Nanobody substitutions against a YopX domain protein

A tryptophan set in a strand is the bulkiest residue of the site on this target, a YopX protein domain-containing protein. The binder is a 113-residue nanobody. All structures and effects on binding described here come from computation, not from experiment.

Target sequence: MMRTFEFRAWDKRKHTYRTADTLFDSVFITPRGKVRVLEDGDIDTDDLSDMIDIETYTGIRDSSEKKKKIFEGDIVHFKSEMISGLGIVKWNEKTGAWEIDDIRPRTKKRGHRIYPFYPEAAYRVDGNVHENPELLEAKK

Starting nanobody: QVQLVESGGGLVQPGRSLRLSCAASGYNFSYVDMAWYRQAPGKQRELVASINWKGRTYYADSVKGRFTISRDNGKNTVYLQMNSLKPEDTAVYYCNVTGRDYWGQGTQVTVSS

Numbering runs sequentially along each chain and follows no antibody scheme. Each mutant is made from, and compared with, the current lead, initially the starting nanobody.

Mutant 1. K54R swaps one basic residue for another in CDR2 of the starting design, which has no reliable pose to read contacts from. The variant is predicted to bind tighter and becomes the current lead. R54 lies against target E72 and forms a salt bridge with it. Since the charge is unchanged, arginine's reach and broad guanidinium group probably make the difference.

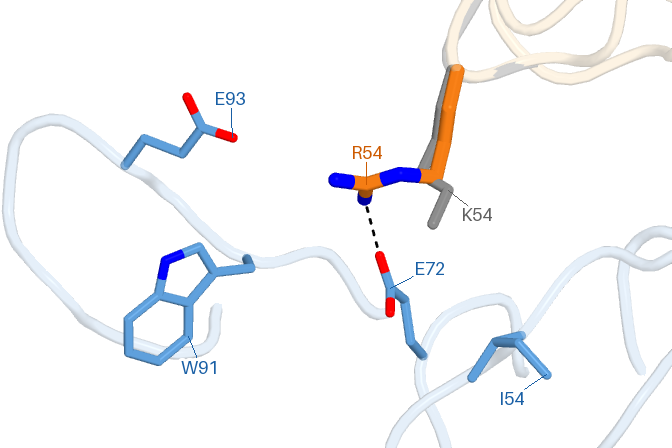
K54R near target E72, W91 and E93, with the old side chain gray, the new one orange and target residues blue. Dashes in these pictures mark polar contacts in a single prediction; the discussion ignores those that don't recur across predictions.

Mutant 2. R54S puts a small hydroxyl side chain in place of the arginine paired with target E72. Predicted affinity decreases relative to the current lead. The model no longer settles on a pose, plausibly because serine has neither the charge nor the length for that bridge.

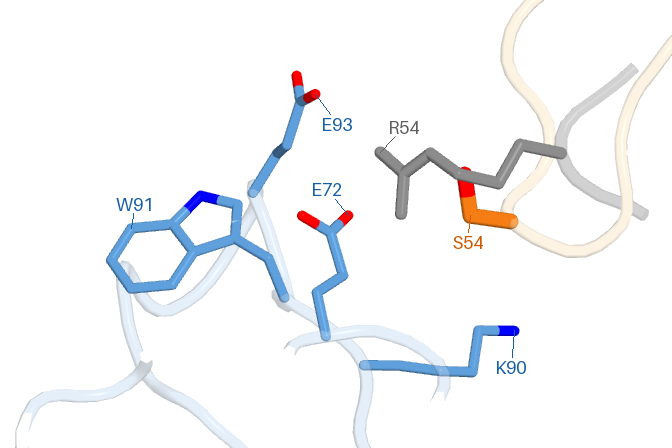
R54S with target E72, K90, W91 and E93.

Mutant 3. W53L replaces the CDR2 tryptophan that rests on target E72, G73, I88, K90 and V129. The substitution sharply reduces modelled binding, and no dependable pose remains. Leucine is hydrophobic too, but likely cannot cover this broad patch as the flat indole does.

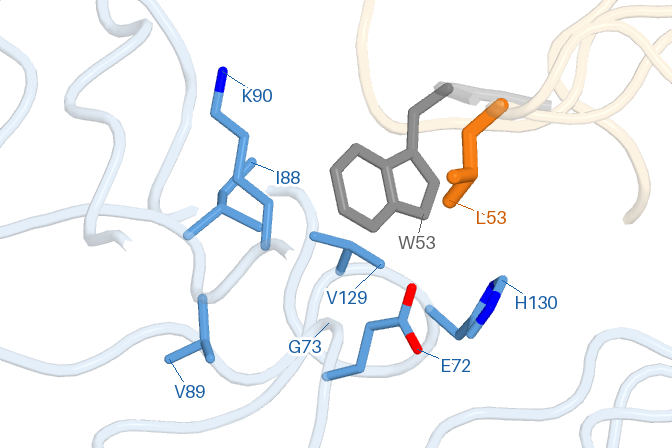
W53L with target E72, G73, I88, K90 and V129.

Mutant 4. D33N neutralizes a CDR1 aspartate that hydrogen-bonds to target H130 and sits near the like charge of target D53. This binder is a much weaker predicted hit than the current lead. Its placement is uncertain. The carboxylate may be worth more as a partner for histidine than it costs in repulsion.

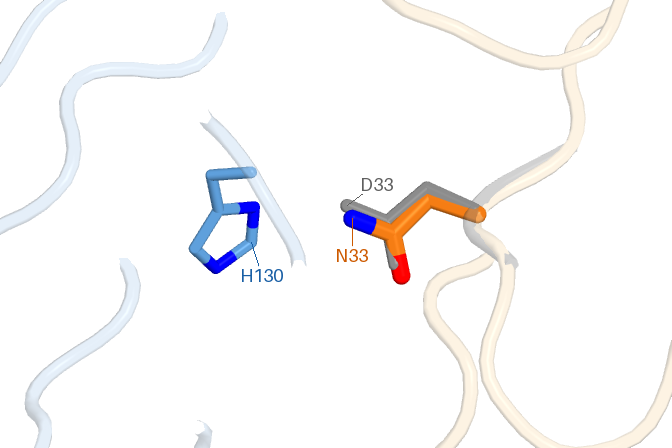
D33N, laid onto the earlier design's pose, with target H130.

Mutant 5. G26R adds a long side chain in CDR1, where glycine makes a backbone-to-backbone hydrogen bond with target A138. Computed affinity is lower than the current lead's, and the pose is unresolved. A backbone bond need not depend on the side chain, so the contacts give no clear explanation; the loop may need glycine's conformational freedom.

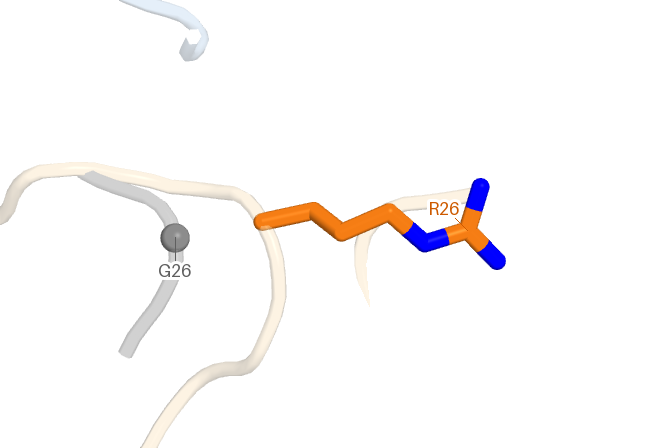
G26R, with no target residue close enough to be drawn.

Mutant 6. R54N tries a neutral amide in place of the arginine bridging to target E72. The variant is expected to bind more weakly, and it finds no convincing pose. With lysine, serine and asparagine all behind arginine, this position seems to need both positive charge and the guanidinium shape.

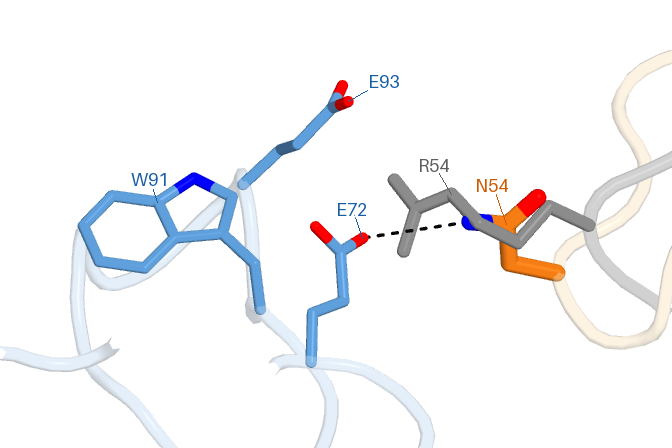
R54N with target E72, W91 and E93.

Mutant 7. Y31L replaces a CDR1 tyrosine that contacts target I88, D101 and L136 and hydrogen-bonds to D101. Modelled affinity falls below that of the current lead. No firm pose emerges. Tyrosine probably suits this mixed surface by offering a ring to the aliphatic residues and a hydroxyl to the acid, and leucine has neither.

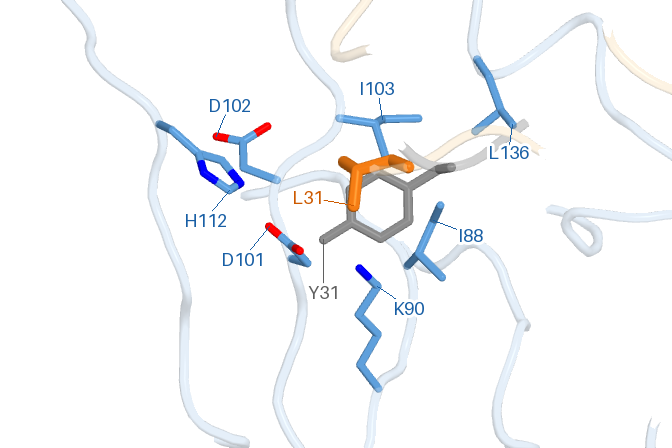
Y31L with target I88, D101, I103 and L136.

Mutant 8. N28I+G99N alters two loops. In CDR1, N28 touches target I103 and hydrogen-bonds to the L136 backbone through both its side chain and its own backbone; in CDR3, the G99 backbone bonds to target H15. The pair greatly improves predicted binding and becomes the current lead. I28 keeps the backbone bond and packs against both I103 and L136, while N99 bonds to the backbone of target H130. Elsewhere, binder Y37 meets target H15, binder D33 is no longer close to target D53, and binder R54 loses its packing on target E72. Better hydrophobic fit and a new polar anchor could both contribute, but neither substitution is tested alone.

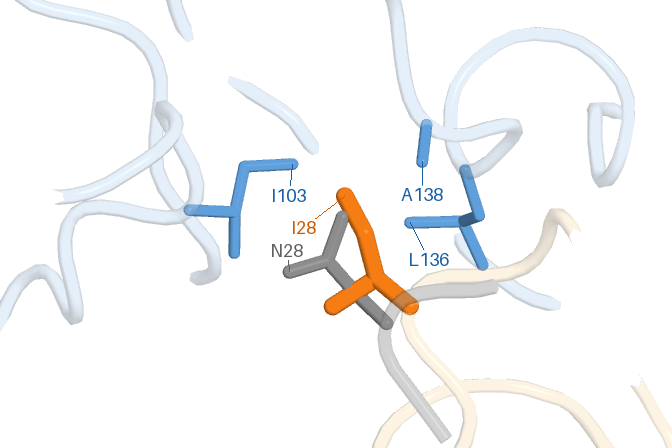
N28I with target I103, L136 and A138.

Mutant 9. V32A trims a CDR1 valine that leans on target L136. The result is a far weaker predicted hit than the current lead. A32 makes no lasting target contact. Binder Y27 picks up target P133 and L136, and binder Y37 loses target H15. The rearrangement apparently cannot make up for the valine's missing methyl groups.

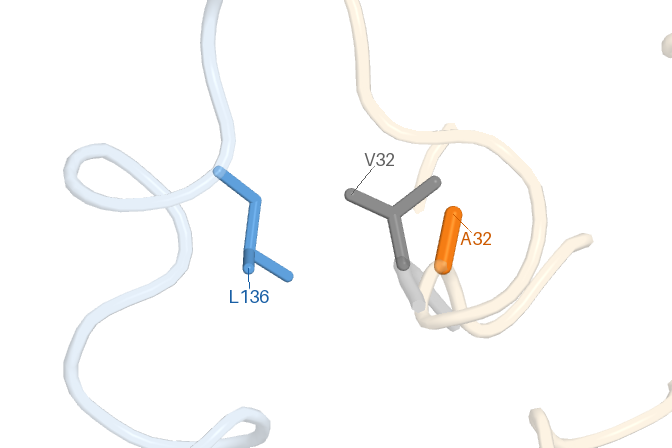
V32A with target L136.

Mutant 10. I28A shortens the isoleucine lying on target I103 and L136. Predicted affinity is much lower, with no trustworthy pose. Both asparagine and isoleucine reach I103, and alanine is presumably too short to do so. This supports a role for bulk here without dividing the credit for mutant 8.

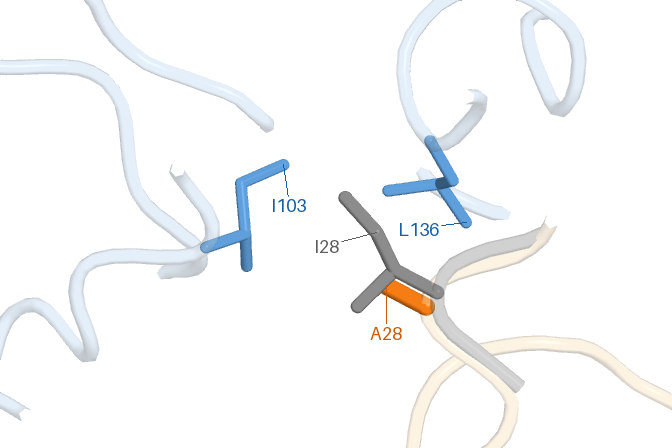
I28A with target I103 and L136.

Mutant 11. N99Q lengthens by one methylene the amide bonded to the backbone of target H130. In the model, the variant binds much more weakly than the current lead. Q99 bonds to the target V129 backbone instead and presses on H130 and P133. Binder Y37 and T98 both lose target H15, and binder D33 again approaches target D53. Despite added packing by binder Y27 and N52, the longer amide seems to push the interface out of register.

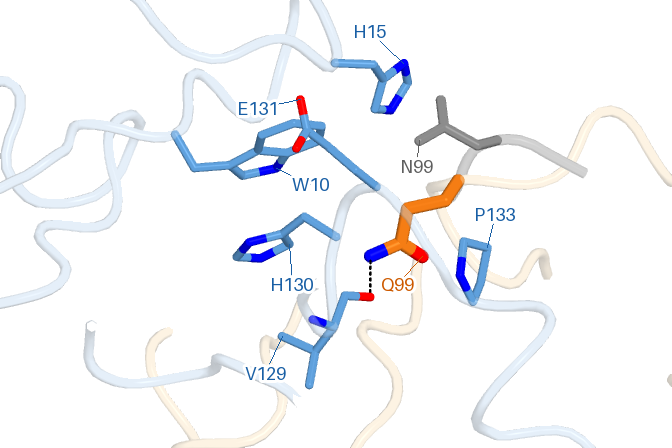
N99Q with target H15, V129, H130 and P133.

Mutant 12. N52H+Y58F changes two CDR2 residues: N52 hydrogen-bonds to target D53, and Y58 lies against target K12, D50 and M51. Computed affinity drops steeply, and the binder has no well-defined position. The imidazole may fit poorly beside D53, or the tyrosine hydroxyl may be missed; the two effects cannot be separated.

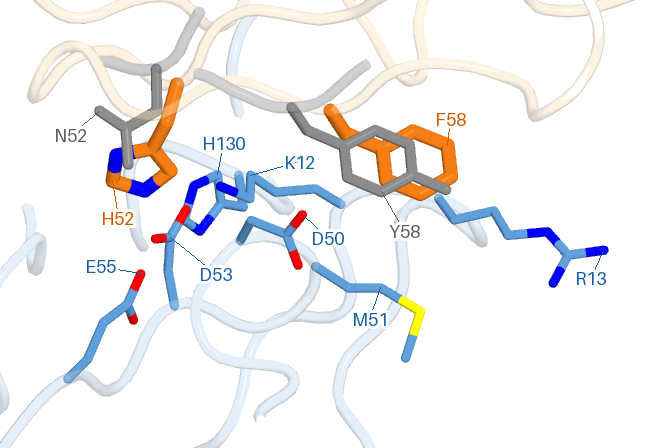
N52H+Y58F with target K12, D50, M51 and D53.

Mutant 13. Y27N exchanges the CDR1 ring resting on target E137 for a small amide. This cuts predicted binding heavily and leaves the pose in doubt. The ring may provide a surface for the glutamate's side chain and help hold CDR1 in shape.

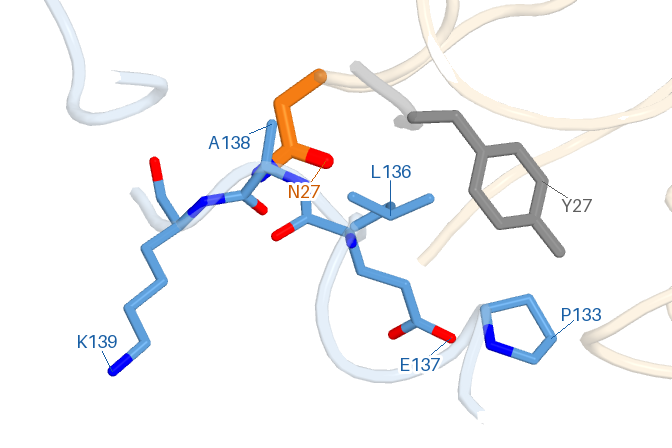
Y27N, laid onto the earlier design's pose, with target P133, L136 and E137.

Mutant 14. Y58N removes the CDR2 ring that contacts target K12, D50 and M51. The binder is a weaker hit than the current lead, as modelled. N58 retains only M51, suggesting that a large side chain is needed to span these loop residues.

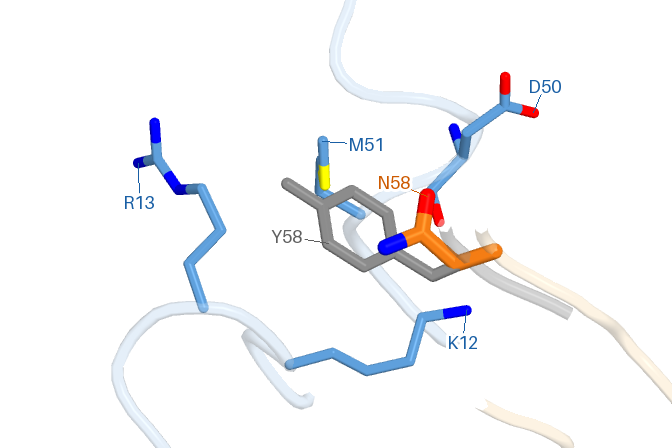
Y58N with target K12, R13, D50 and M51.

Mutant 15. Y27H sets a smaller aromatic ring in place of the tyrosine on target E137. Expected affinity is far lower than the current lead's, and no credible pose is found. Taken with Y27N, this suggests that tyrosine's size matters and that a polar group or small ring is not enough.

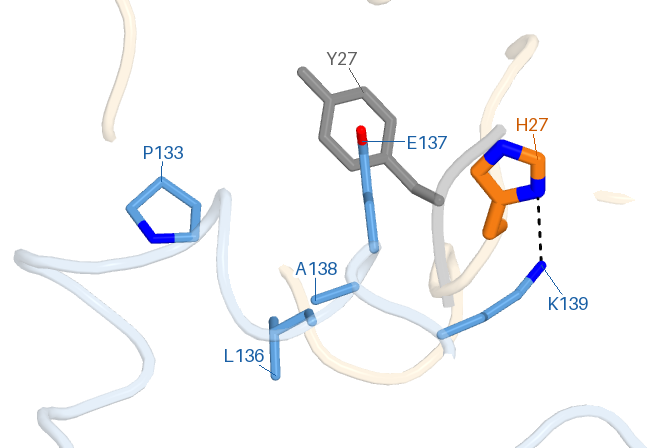
Y27H with target P133, L136 and E137.

Mutant 16. R56S replaces a CDR2 arginine that forms a salt bridge with target D53 and bonds to the backbone of target S49. The variant is predicted to bind much tighter and becomes the current lead. S56 hydrogen-bonds to target K12 and D53. Binder T57 gains a backbone bond to K12, and framework L47 settles on target R13 and H15, while binder Y37 stops packing on H15. A small neutral residue probably lets this face approach the basic K12 and R13 more closely, outweighing the lost bridge.

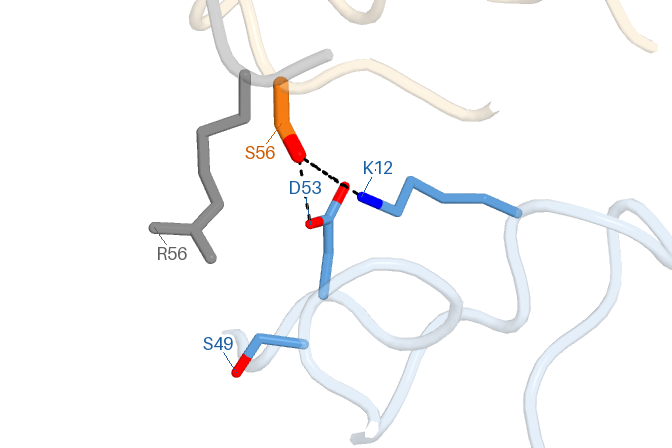
R56S with target K12, S49 and D53.

Mutant 17. N52R brings a positive charge to the CDR2 position that hydrogen-bonds to target D53. Predicted affinity decreases greatly relative to the current lead. Yet R52 forms salt bridges with target D53 and E55, bonds to H130, and packs on W10, K12, D53 and H130. These contacts do not explain the loss; crowding or the cost of burying a charge near K12 might.

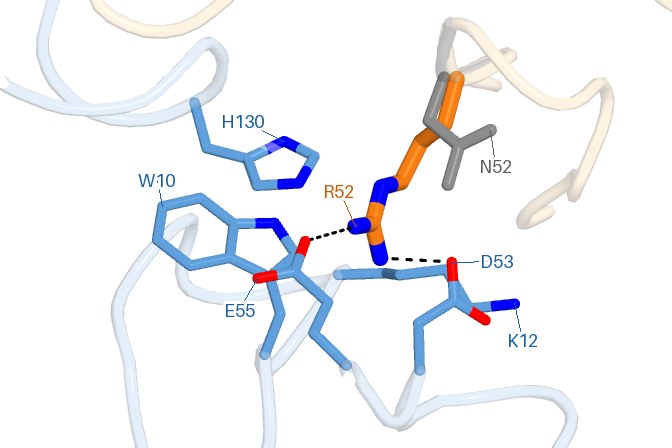
N52R with target W10, K12, D53, E55 and H130.

The best design overall is mutant 16, carrying K54R+N28I+G99N+R56S. It has a confidently modelled interface and is predicted to bind far better than the start.

Final nanobody: QVQLVESGGGLVQPGRSLRLSCAASGYIFSYVDMAWYRQAPGKQRELVASINWRGSTYYADSVKGRFTISRDNGKNTVYLQMNSLKPEDTAVYYCNVTNRDYWGQGTQVTVSS

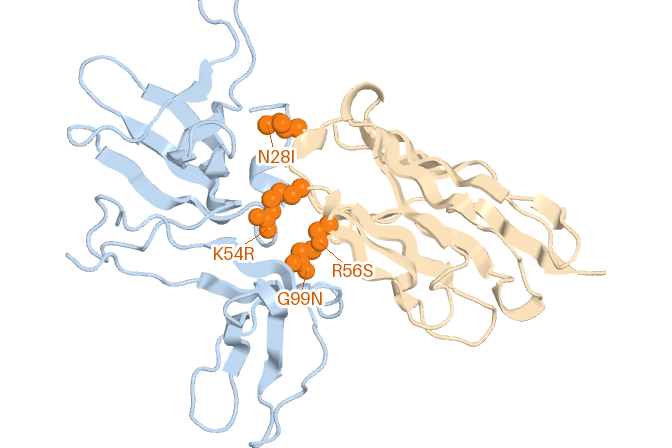
The final complex, with the target pale blue, the binder pale orange and side chains that differ from the start as orange spheres.

The predictions favor a binder that covers the target's hydrophobic patches with well-fitted side chains. In CDR1, I28 and V32 supply branched bulk against target L136, Y31 spans I88, I103 and L136 while bonding to D101, and Y27 rests on E137. In CDR2, W53 covers target G73, I88, K90 and V129, and Y58 now lies on K12 and R13. Smaller replacements fare worse at each of these positions.

The favored polar contacts are specific: arginine at binder position 54 for target E72, aspartate at 33 for H130, asparagine at 99 for the H15 and H130 backbones, and compact N52 and S56 for D53. Glycine is preferred to arginine at 26. The models argue against lengthening 99, neutralizing 33, or placing arginine at 52 or 56, even where it would form a salt bridge.